# A minibinder for 2-amino-4-hydroxy-6-hydroxymethyldihydropteridine pyrophosphokinase

The target is 2-amino-4-hydroxy-6-hydroxymethyldihydropteridine pyrophosphokinase, an enzyme of folate biosynthesis, here from Alphaproteobacteria.

Target sequence: MILIAAGSNLHFCGLDSQDIVLRAFHALSRMSHLKIVSSLYETPAWPDPADPPFVNAAAAIETDMRPEALLAALHAIEAGFGRRRSERNAPRTLDLDLLAYHDIVQGEDEQGLVLPHPRLANRAFVLAPLAEIAPDWRHPVTGETAEALLAGADAAGVRKIT

Starting binder, 68 residues: MDEIKEKRKNGETPTLTKSEYKEVVKELEEEGGEAIFDSDNPSLPVLLMYTDEDGNYKFVAVVVVEDQ

Folding the sequences together gives this model.
């Protein structure tokens, strides 16, 4: 499975975080086969919970793009929503993360890509939508299912909203 | 489209009149790109998708306003 996570807690040109995430998946569907998309989830902002909450979701796709090309395409979608990775402290209107690319296990490449995503197993806001769409998916390093990883995570404040 | 692609490189979100948008979309589609928008909320920004000369996907949001 090829697994993508999306997250946003900002507005962009009149789009709220839910609109941003949904449009990001729409853009992804134009460059890949979008197999399944999770519900939207809301999580408290970190480190300051007074900031707007995050909207998070996950998707499974099929594509012939190599992991490097897929990462570049995800970054291109983020840039379309105003994200500037070259600027320190620039707004992060959209995060698109490559969570897994089949069973590939690799350390950081020249683009900074690590597979599977190094923090996926510890993030309830990723695991909740992931377990919705692929409960039986196994982490290629630990062998644990998405459902088992979620059960072991601190899911306080993670709520399905759609 | 050349001006839109230049603004994208500078990190800008172009504002187009409806007339300009129609011509931009025509050029975009002629080069194999497409406009991605929400038909239920057409006043929100439109995402233009195209490929560069190396075959990499590029996206730019544009805001569409009424003609003056």
């Amino acid at each position: 499975m090829i697994l993508i996570a999306a997250g946003s807690n900002l507005h962009f040109c009149g789009l709220d975080s839910q609109d941003i995430v949904l449009r990001a998946f729409h853009a992804l569907s134009r460059m890949s086969h979008l197999k399944i998309v999770s519900s939207l989830y809301e999580t408290p902002a970190w480190p300051d919970p007074a900031d707007p909450p995050f909207v998070n979701a996950a998707a499974a796709i099929e594509t012939d793009m190599r992991p490097e090309a897929l990462l570049a395409a995800l970054h291109a979608i983020e840039a379309g929503f105003g994200r500037r990775r070259s600027e320190r402290n620039a707004p992060r209107t959209l995060d698109l993360d490559l969570l897994a690319y089949h069973d590939i296990v690799q350390g950081e490449d020249e683009q900074g890509l690590v597979l599977p995503h190094p923090r996926l197993a510890n993030r309830a806001f990723v695991l909740a939508p992931l377990a919705e769409i692929a409960p039986d998916w196994r982490h290629p390093v630990t062998g644990e299912t998405a459902e088992a990883l979620l059960a072991g995570a601190d899911a306080a404040g993670v709520r399905k909203i759609t | 489209m050349d001006e839109i692609k230049e603004k994208r490189k500078n990190g800008e979100t172009p504002t187009l009149t409806k007339s300009e948008y129609k011509e931009v979309v025509k050029e975009l589609e002629e080069e194999g790109g497409e406009a991605i928008f929400d038909s239920d909320n057409p006043s929100l920004p439109v995402l233009l998708m195209y490929t560069d000369e190396d075959g990499n996907y590029k996206f730019v949001a544009v805001v569409v306003v009424e003609d003056q």

The site combines helices and loops. One helical stretch of the target presents Arg23, His26, Ala27, Arg30 and Met31, another presents Ala76, Ile77, Gly80 and Phe81, and a loop adds Phe12, Cys13, Gly14 and Leu15.

The binder meets the helices mainly through the strand residues Glu34, Ile36, Leu47, Met49, Tyr57 and Phe59, while its Thr13, Leu44, Pro45 and Ala61 meet the target loop. Each step mutates the reference, the best design so far. All structures and effects on binding are computed rather than measured, and they may be mistaken.

## Step 1: Ile36Asn and Asp38Leu

Ile36Asn and Asp38Leu together lower predicted affinity. In the reference, Ile36 on the binder's second strand lies against target His26, Ala27 and Arg30, and the loop residue Asp38 grazes target Arg23. The variant cannot be placed reliably. Losing a nonpolar contact and losing a negative charge near an arginine are both plausible costs.

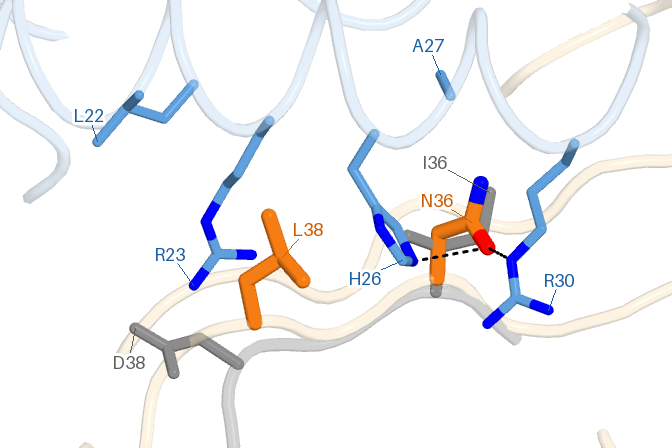
Ile36Asn and Asp38Leu, with old side chains in gray, new ones in orange, and target Leu22, Arg23, His26, Ala27 and Arg30 in blue. Here and below, any dashes link polar atoms that lie close in one sampled model; the text counts only contacts that most of the models share.

## Step 2: Asp38Ser and Tyr57Pro

With Asp38Ser and Tyr57Pro, predicted affinity is again lower. Binder Tyr57, on the fourth strand, rests on target Met31 in the reference, whereas the variant's position is uncertain. Proline removes the aromatic ring and tends to disrupt strands, though the loss of charge at position 38 may also contribute.

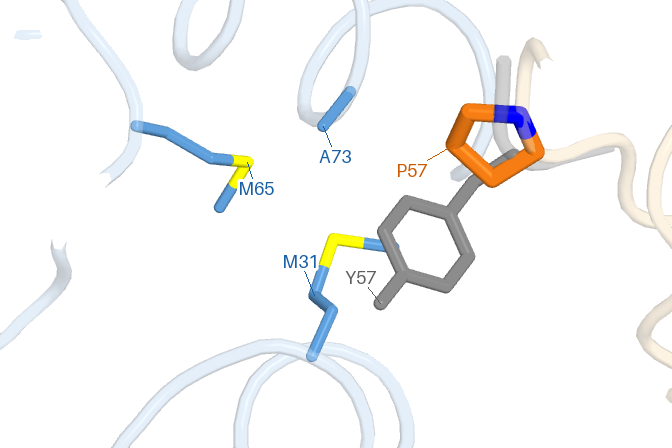
Tyr57Pro with target Met31, Met65 and Ala73.

## Step 3: Ile36Leu

Ile36Leu gives a much higher predicted affinity and becomes the reference. Leucine keeps the contacts with target Ala27 and Arg30 but leaves His26, while neighboring binder Phe37 now settles against target Arg23 and His26. Binder Glu34 loses its close packing with target Arg30 but keeps their salt bridge.

The two side chains are isomers that branch at different carbons, so the gain probably comes from shape. Leucine may let this segment sit on the helix in a way that engages Phe37.

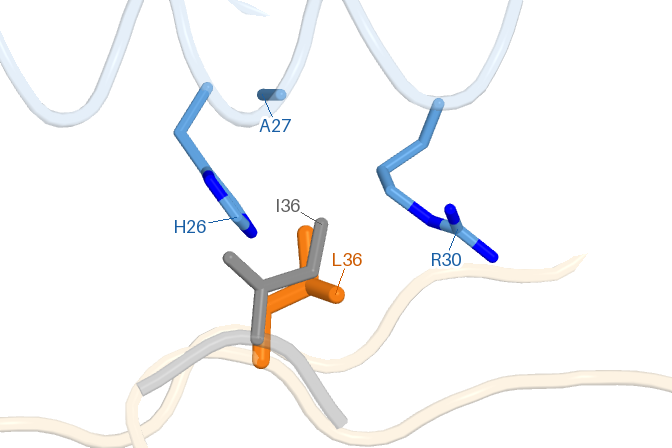
Ile36Leu with target His26, Ala27 and Arg30.

## Step 4: Glu34Lys

Predicted affinity is far lower with Glu34Lys. The glutamate, on the second strand, pairs with target Arg30, and no dependable binding geometry emerges for the lysine variant. Reversing the charge likely turns attraction into repulsion.

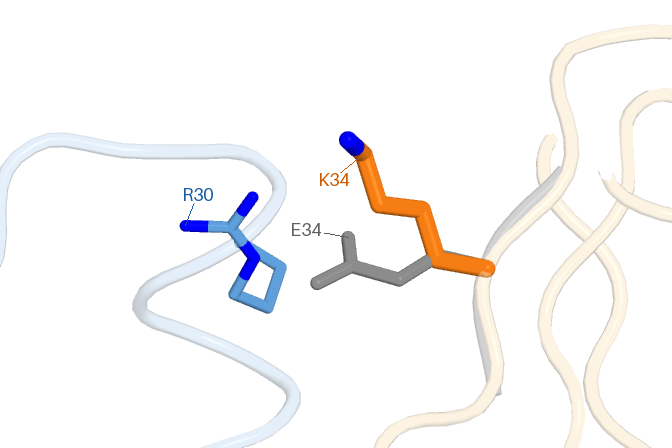
Glu34Lys beside target Arg30, with the variant superimposed on the earlier design's pose.

## Step 5: Phe59Ser

Phe59Ser sharply lowers predicted affinity. From the fourth strand, phenylalanine spans both target helices, touching Ala27, Met31, Ala76 and Ile77. Serine instead hydrogen-bonds to the backbone of target Ala76 and Gly80. Other contacts shift, with binder Leu44 leaving target Leu15 and binder Leu47 leaving target Phe81. The new hydrogen bonds apparently cannot replace a large ring on this nonpolar patch.

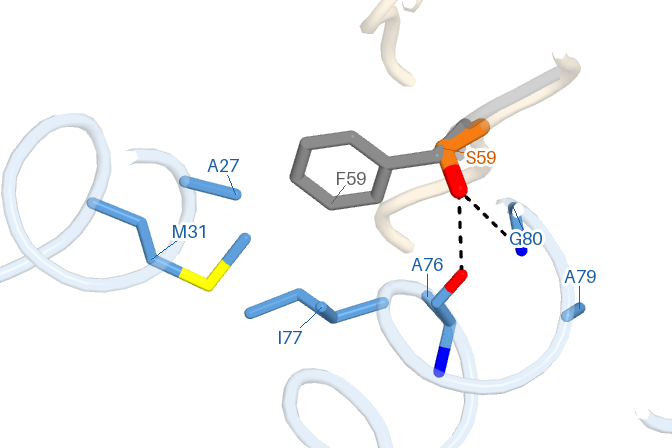
Phe59Ser with target Ala27, Met31, Ala76, Ile77, Ala79 and Gly80.

## Step 6: Lys9Ala

Lys9Ala leaves predicted affinity essentially unchanged and is not kept. This position in the binder's first helix makes no lasting target contact with either side chain. A salt bridge appears elsewhere, between binder Asp40 and target Arg23, without evident net benefit.

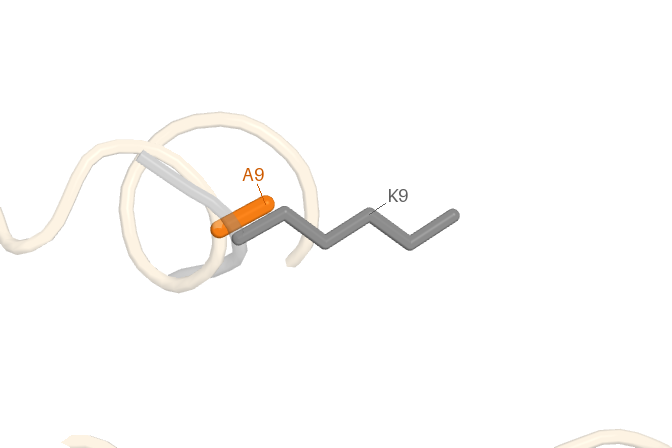
Lys9Ala, with no target residue near enough to be drawn.

## Step 7: Leu44Val

The Leu44Val variant has a lower predicted affinity. Leucine reaches from a binder loop to target Gly14 and Leu15, but valine meets only Leu15. The backbone hydrogen bond from binder Pro45 to target Arg23 also disappears, suggesting that leucine's length helps seat the surrounding loop.

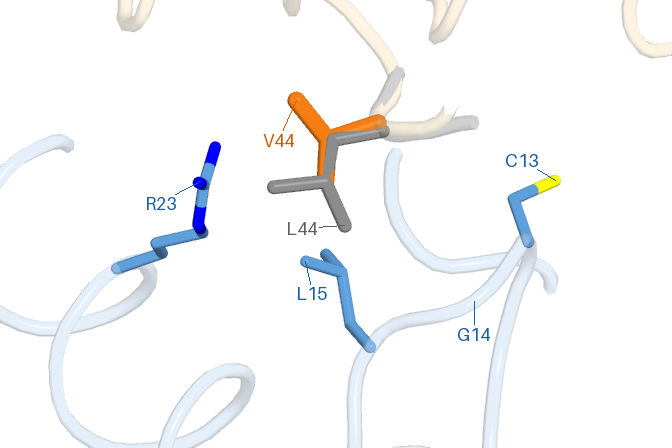
Leu44Val with target Cys13, Gly14, Leu15 and Arg23.

## Step 8: Leu44Ala and Lys58Thr

Combining Leu44Ala with Lys58Thr makes predicted affinity much lower. Alanine gives up leucine's hold on target Gly14 and Leu15 and merely brushes Leu15 and Arg23. Binder position 58, on the fourth strand, stays at the fringe of target Ala76. The contacts point to position 44, although the two mutations are not separated.

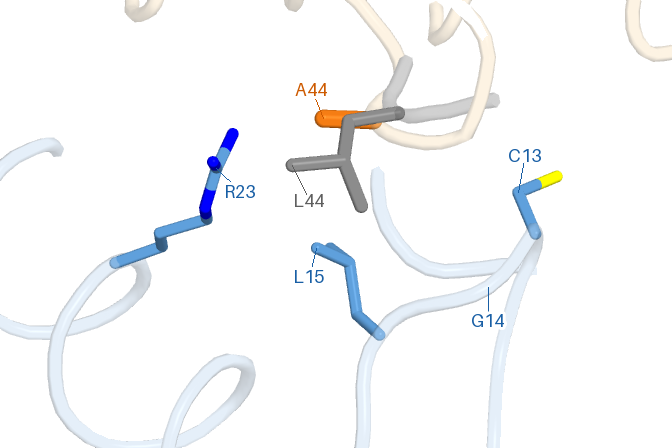
Leu44Ala with target Cys13, Gly14, Leu15 and Arg23.

## Step 9: Leu44Ala and Leu47Phe

Leu44Ala paired with Leu47Phe also yields a far lower predicted affinity. Alanine retains only a glancing contact with target Arg23. On the third strand, Phe47 keeps leucine's contacts with target Gly80 and Phe81 and adds Phe12. That addition does not seem to offset the loss at position 44, and its effect alone is unknown.

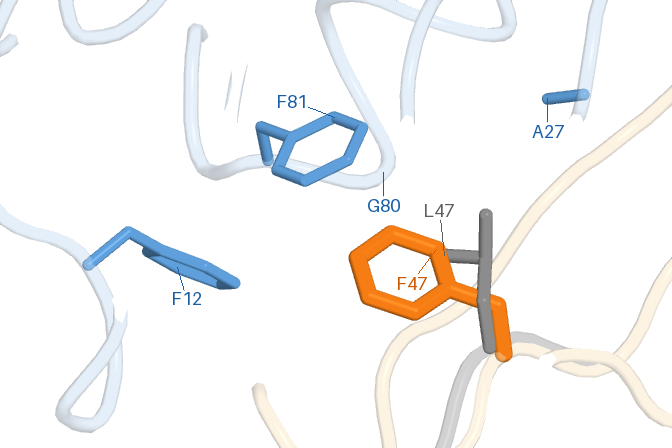
Leu47Phe with target Phe12, Ala27, Gly80 and Phe81.

## Step 10: Phe37Tyr

Phe37Tyr lowers predicted affinity. The binder's loop phenylalanine lies against target Arg23 and His26, while tyrosine only skims His26. The added hydroxyl may be hard to accommodate where the ring previously sat.

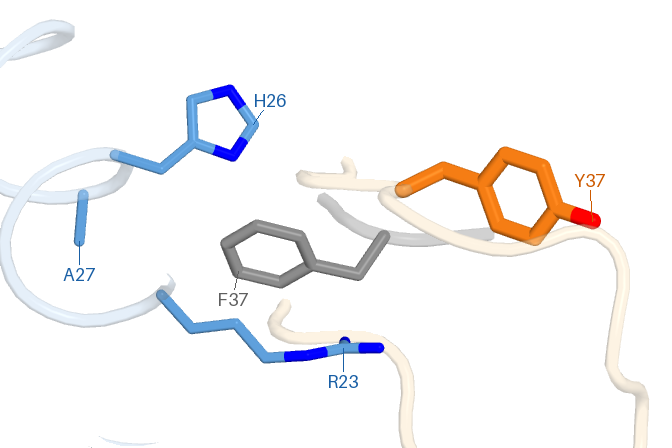
Phe37Tyr with target Arg23, His26 and Ala27.

## Step 11: Lys58Phe and Phe59Tyr

After Lys58Phe and Phe59Tyr, predicted affinity is lower. Position 58 still has little contact with target Ala76. Tyr59 keeps target Met31, Ala76 and Ile77 but loses Ala27, and binder Met49 leaves target Arg30. A hydroxyl may suit this nonpolar patch poorly, but the mutation at 58 could share the cost.

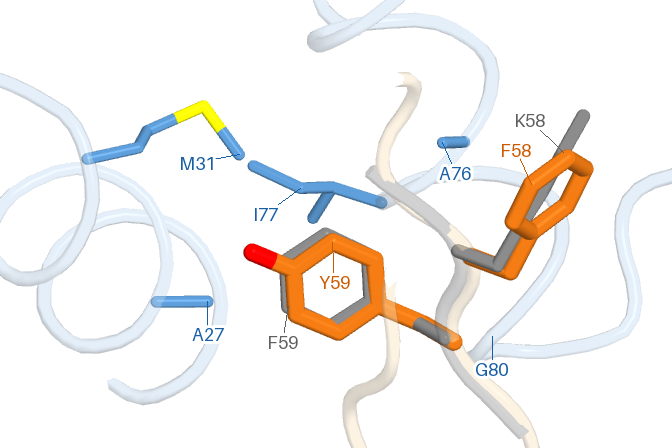
Phe59Tyr and Lys58Phe with target Ala27, Met31, Ala76, Ile77 and Gly80.

## Step 12: Ser43Trp

Ser43Trp brings a much lower predicted affinity. The loop serine lightly touches target Cys13, and tryptophan adds only a faint contact with Gly14. Meanwhile, adjacent binder Leu44 loses its packing against target Gly14 and Leu15. The bulky ring probably disturbs the loop while offering little in return.

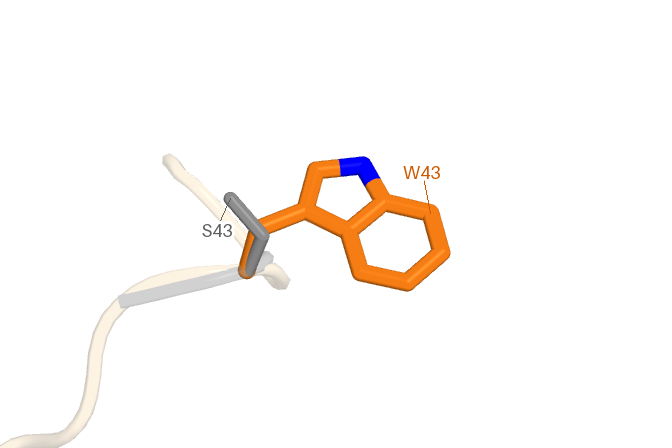
Ser43Trp, with no target residue close enough to be drawn.

## Step 13: Lys58Gln and Val64Ile

With Lys58Gln and Val64Ile, both on the fourth strand, predicted affinity holds about level. Glutamine grazes target Ala76 as lysine does, and neither residue at position 64 engages the target steadily. The reference remains the Ile36Leu design.

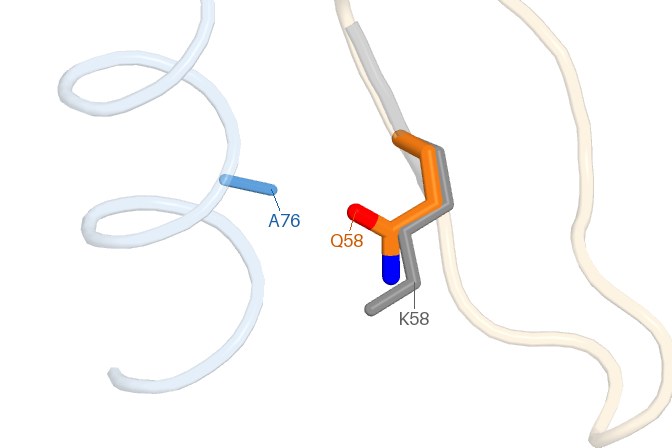
Lys58Gln with target Ala76.

## Step 14: Val63Tyr

Predicted affinity is far lower for Val63Tyr. Both side chains contact target Cys13 from the fourth strand, but with tyrosine present, binder Leu44 loses target Leu15. As with Ser43Trp, added bulk beside the target loop appears to weaken a neighboring contact.

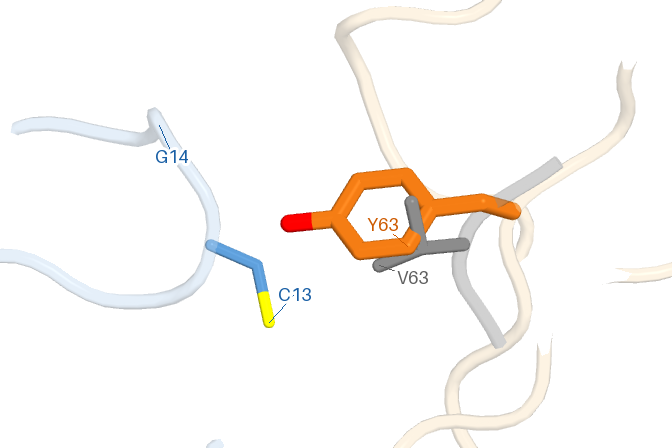
Val63Tyr with target Cys13 and Gly14.

## Step 15: Val25Lys and Asp40Glu

Val25Lys and Asp40Glu give a higher predicted affinity, and both join Ile36Leu in the new reference. Position 25, in the binder's second helix, has no persistent target contact before or after. Asp40 has none in the previous reference either, but Glu40, one methylene longer, forms a salt bridge from its loop to target Arg23.

The extra reach is a plausible explanation. However, an Asp40 bridge to the same arginine brings no clear gain in step 6, and Val25Lys is never tested alone, so the credit belongs to the pair.

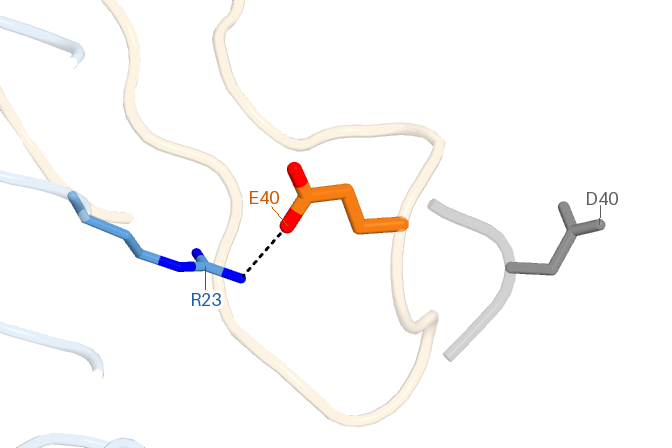
Asp40Glu beside target Arg23, with the old binder superimposed on the new pose.

## Step 16: Lys58Gln

Made alone on the new reference, Lys58Gln lowers predicted affinity. Its marginal contact with target Ala76 is unchanged, so the contacts offer no explanation. The neutral result in step 13 involves a different reference and an accompanying mutation.

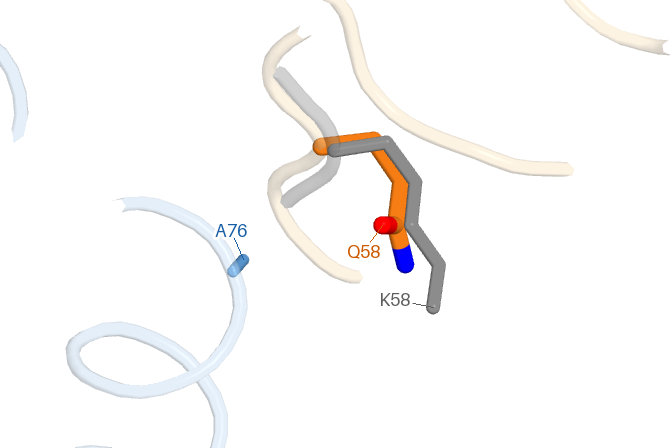
Lys58Gln beside target Ala76.

## Step 17: Val60Ala

Val60Ala results in a lower predicted affinity. Valine, on the fourth strand, just reaches target Gly80, and alanine makes no steady contact, while binder Met49 gains one with target Met31. These small changes explain little. Valine favors strands more than alanine does, so the cost may lie in support for the binder's sheet.

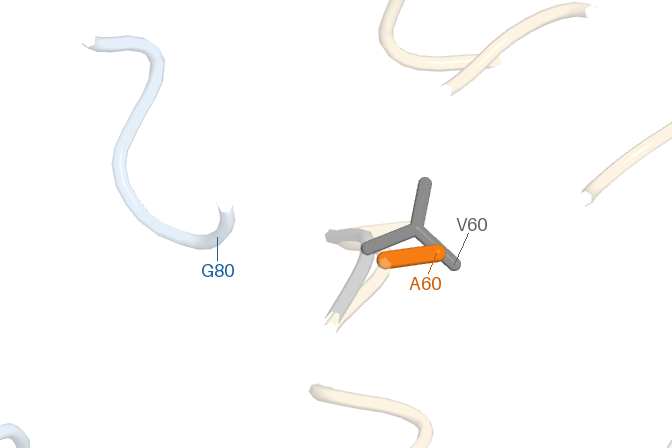
Val60Ala with target Gly80.

## Step 18: Pro45Val and Tyr57Thr

Together, Pro45Val and Tyr57Thr make predicted affinity much lower. Val45 preserves proline's contacts with target Cys13 and Leu15 and the backbone hydrogen bond to Arg23, and Thr57 still meets target Met31. Binder Leu44, however, loses target Gly14 and Leu15. Proline's rigidity may position that leucine, and threonine offers less surface than tyrosine, so either mutation could be responsible.

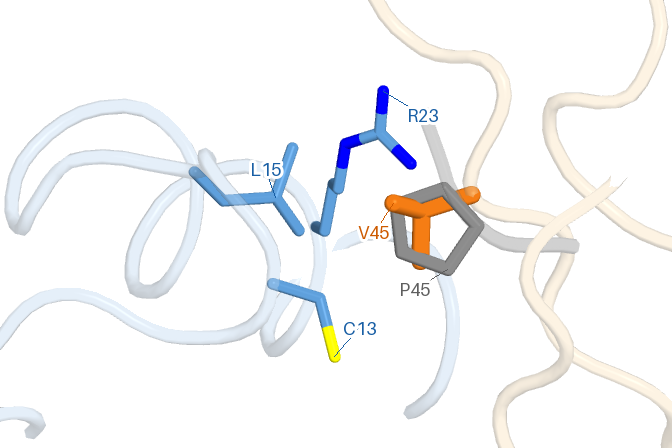
Pro45Val with target Cys13, Leu15 and Arg23.

## Step 19: Tyr57Glu

For Tyr57Glu, predicted affinity is far lower. Both residues lie against target Met31, so no lost partner accounts for the result. Chemistry may do so, since aromatic rings interact favorably with methionine, whereas a carboxylate is costly to shield from water.

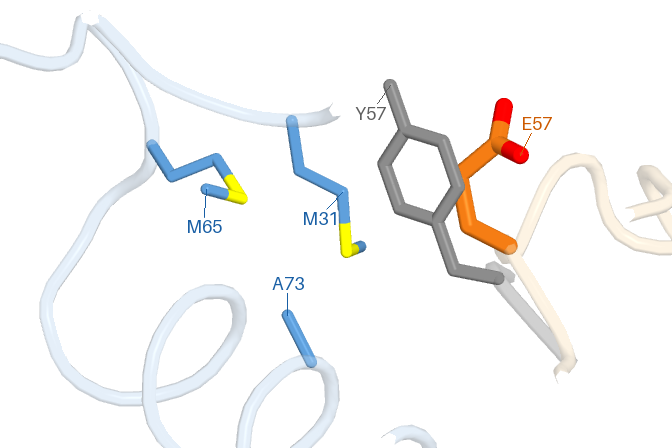
Tyr57Glu with target Met31, Met65 and Ala73.

## The design with Val25Lys, Ile36Leu and Asp40Glu

The best design is the reference established in step 15. Its predicted affinity is much higher than that of the starting binder, and its interface is modelled with confidence.

Final sequence: MDEIKEKRKNGETPTLTKSEYKEVKKELEEEGGEALFDSENPSLPVLLMYTDEDGNYKFVAVVVVEDQ

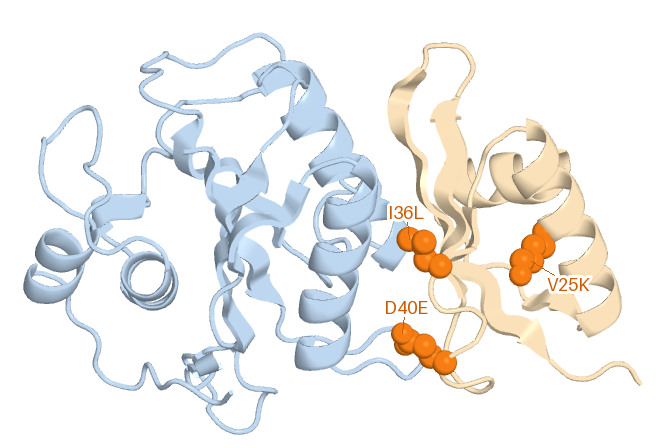
The whole final complex, with the target in pale blue, the binder in pale orange and the side chains that differ from the start as orange spheres.

## What this target wants from a binder

The predictions favor well-fitted nonpolar side chains across the target's helices: binder Leu36 on Ala27 and Arg30, Phe37 on Arg23 and His26, Tyr57 on Met31, and Phe59 spanning Ala27, Met31, Ala76 and Ile77. At the target loop, they favor the full reach of binder Leu44, with Pro45 beside it. They also favor acidic partners for the target's arginines, clearly Glu34 for Arg30 and more tentatively Glu40 for Arg23.

In the binder, the predictions argue against a positive charge at 34, a negative one at 57, a shorter side chain at 44, 59 or 60, tyrosine at 37, and bulky rings at 43 or 63. Several variants with much lower predicted affinity keep the mutated residue's own contacts but loosen those of Leu44, so a mutation's effect on its neighbors deserves as much attention as its own fit.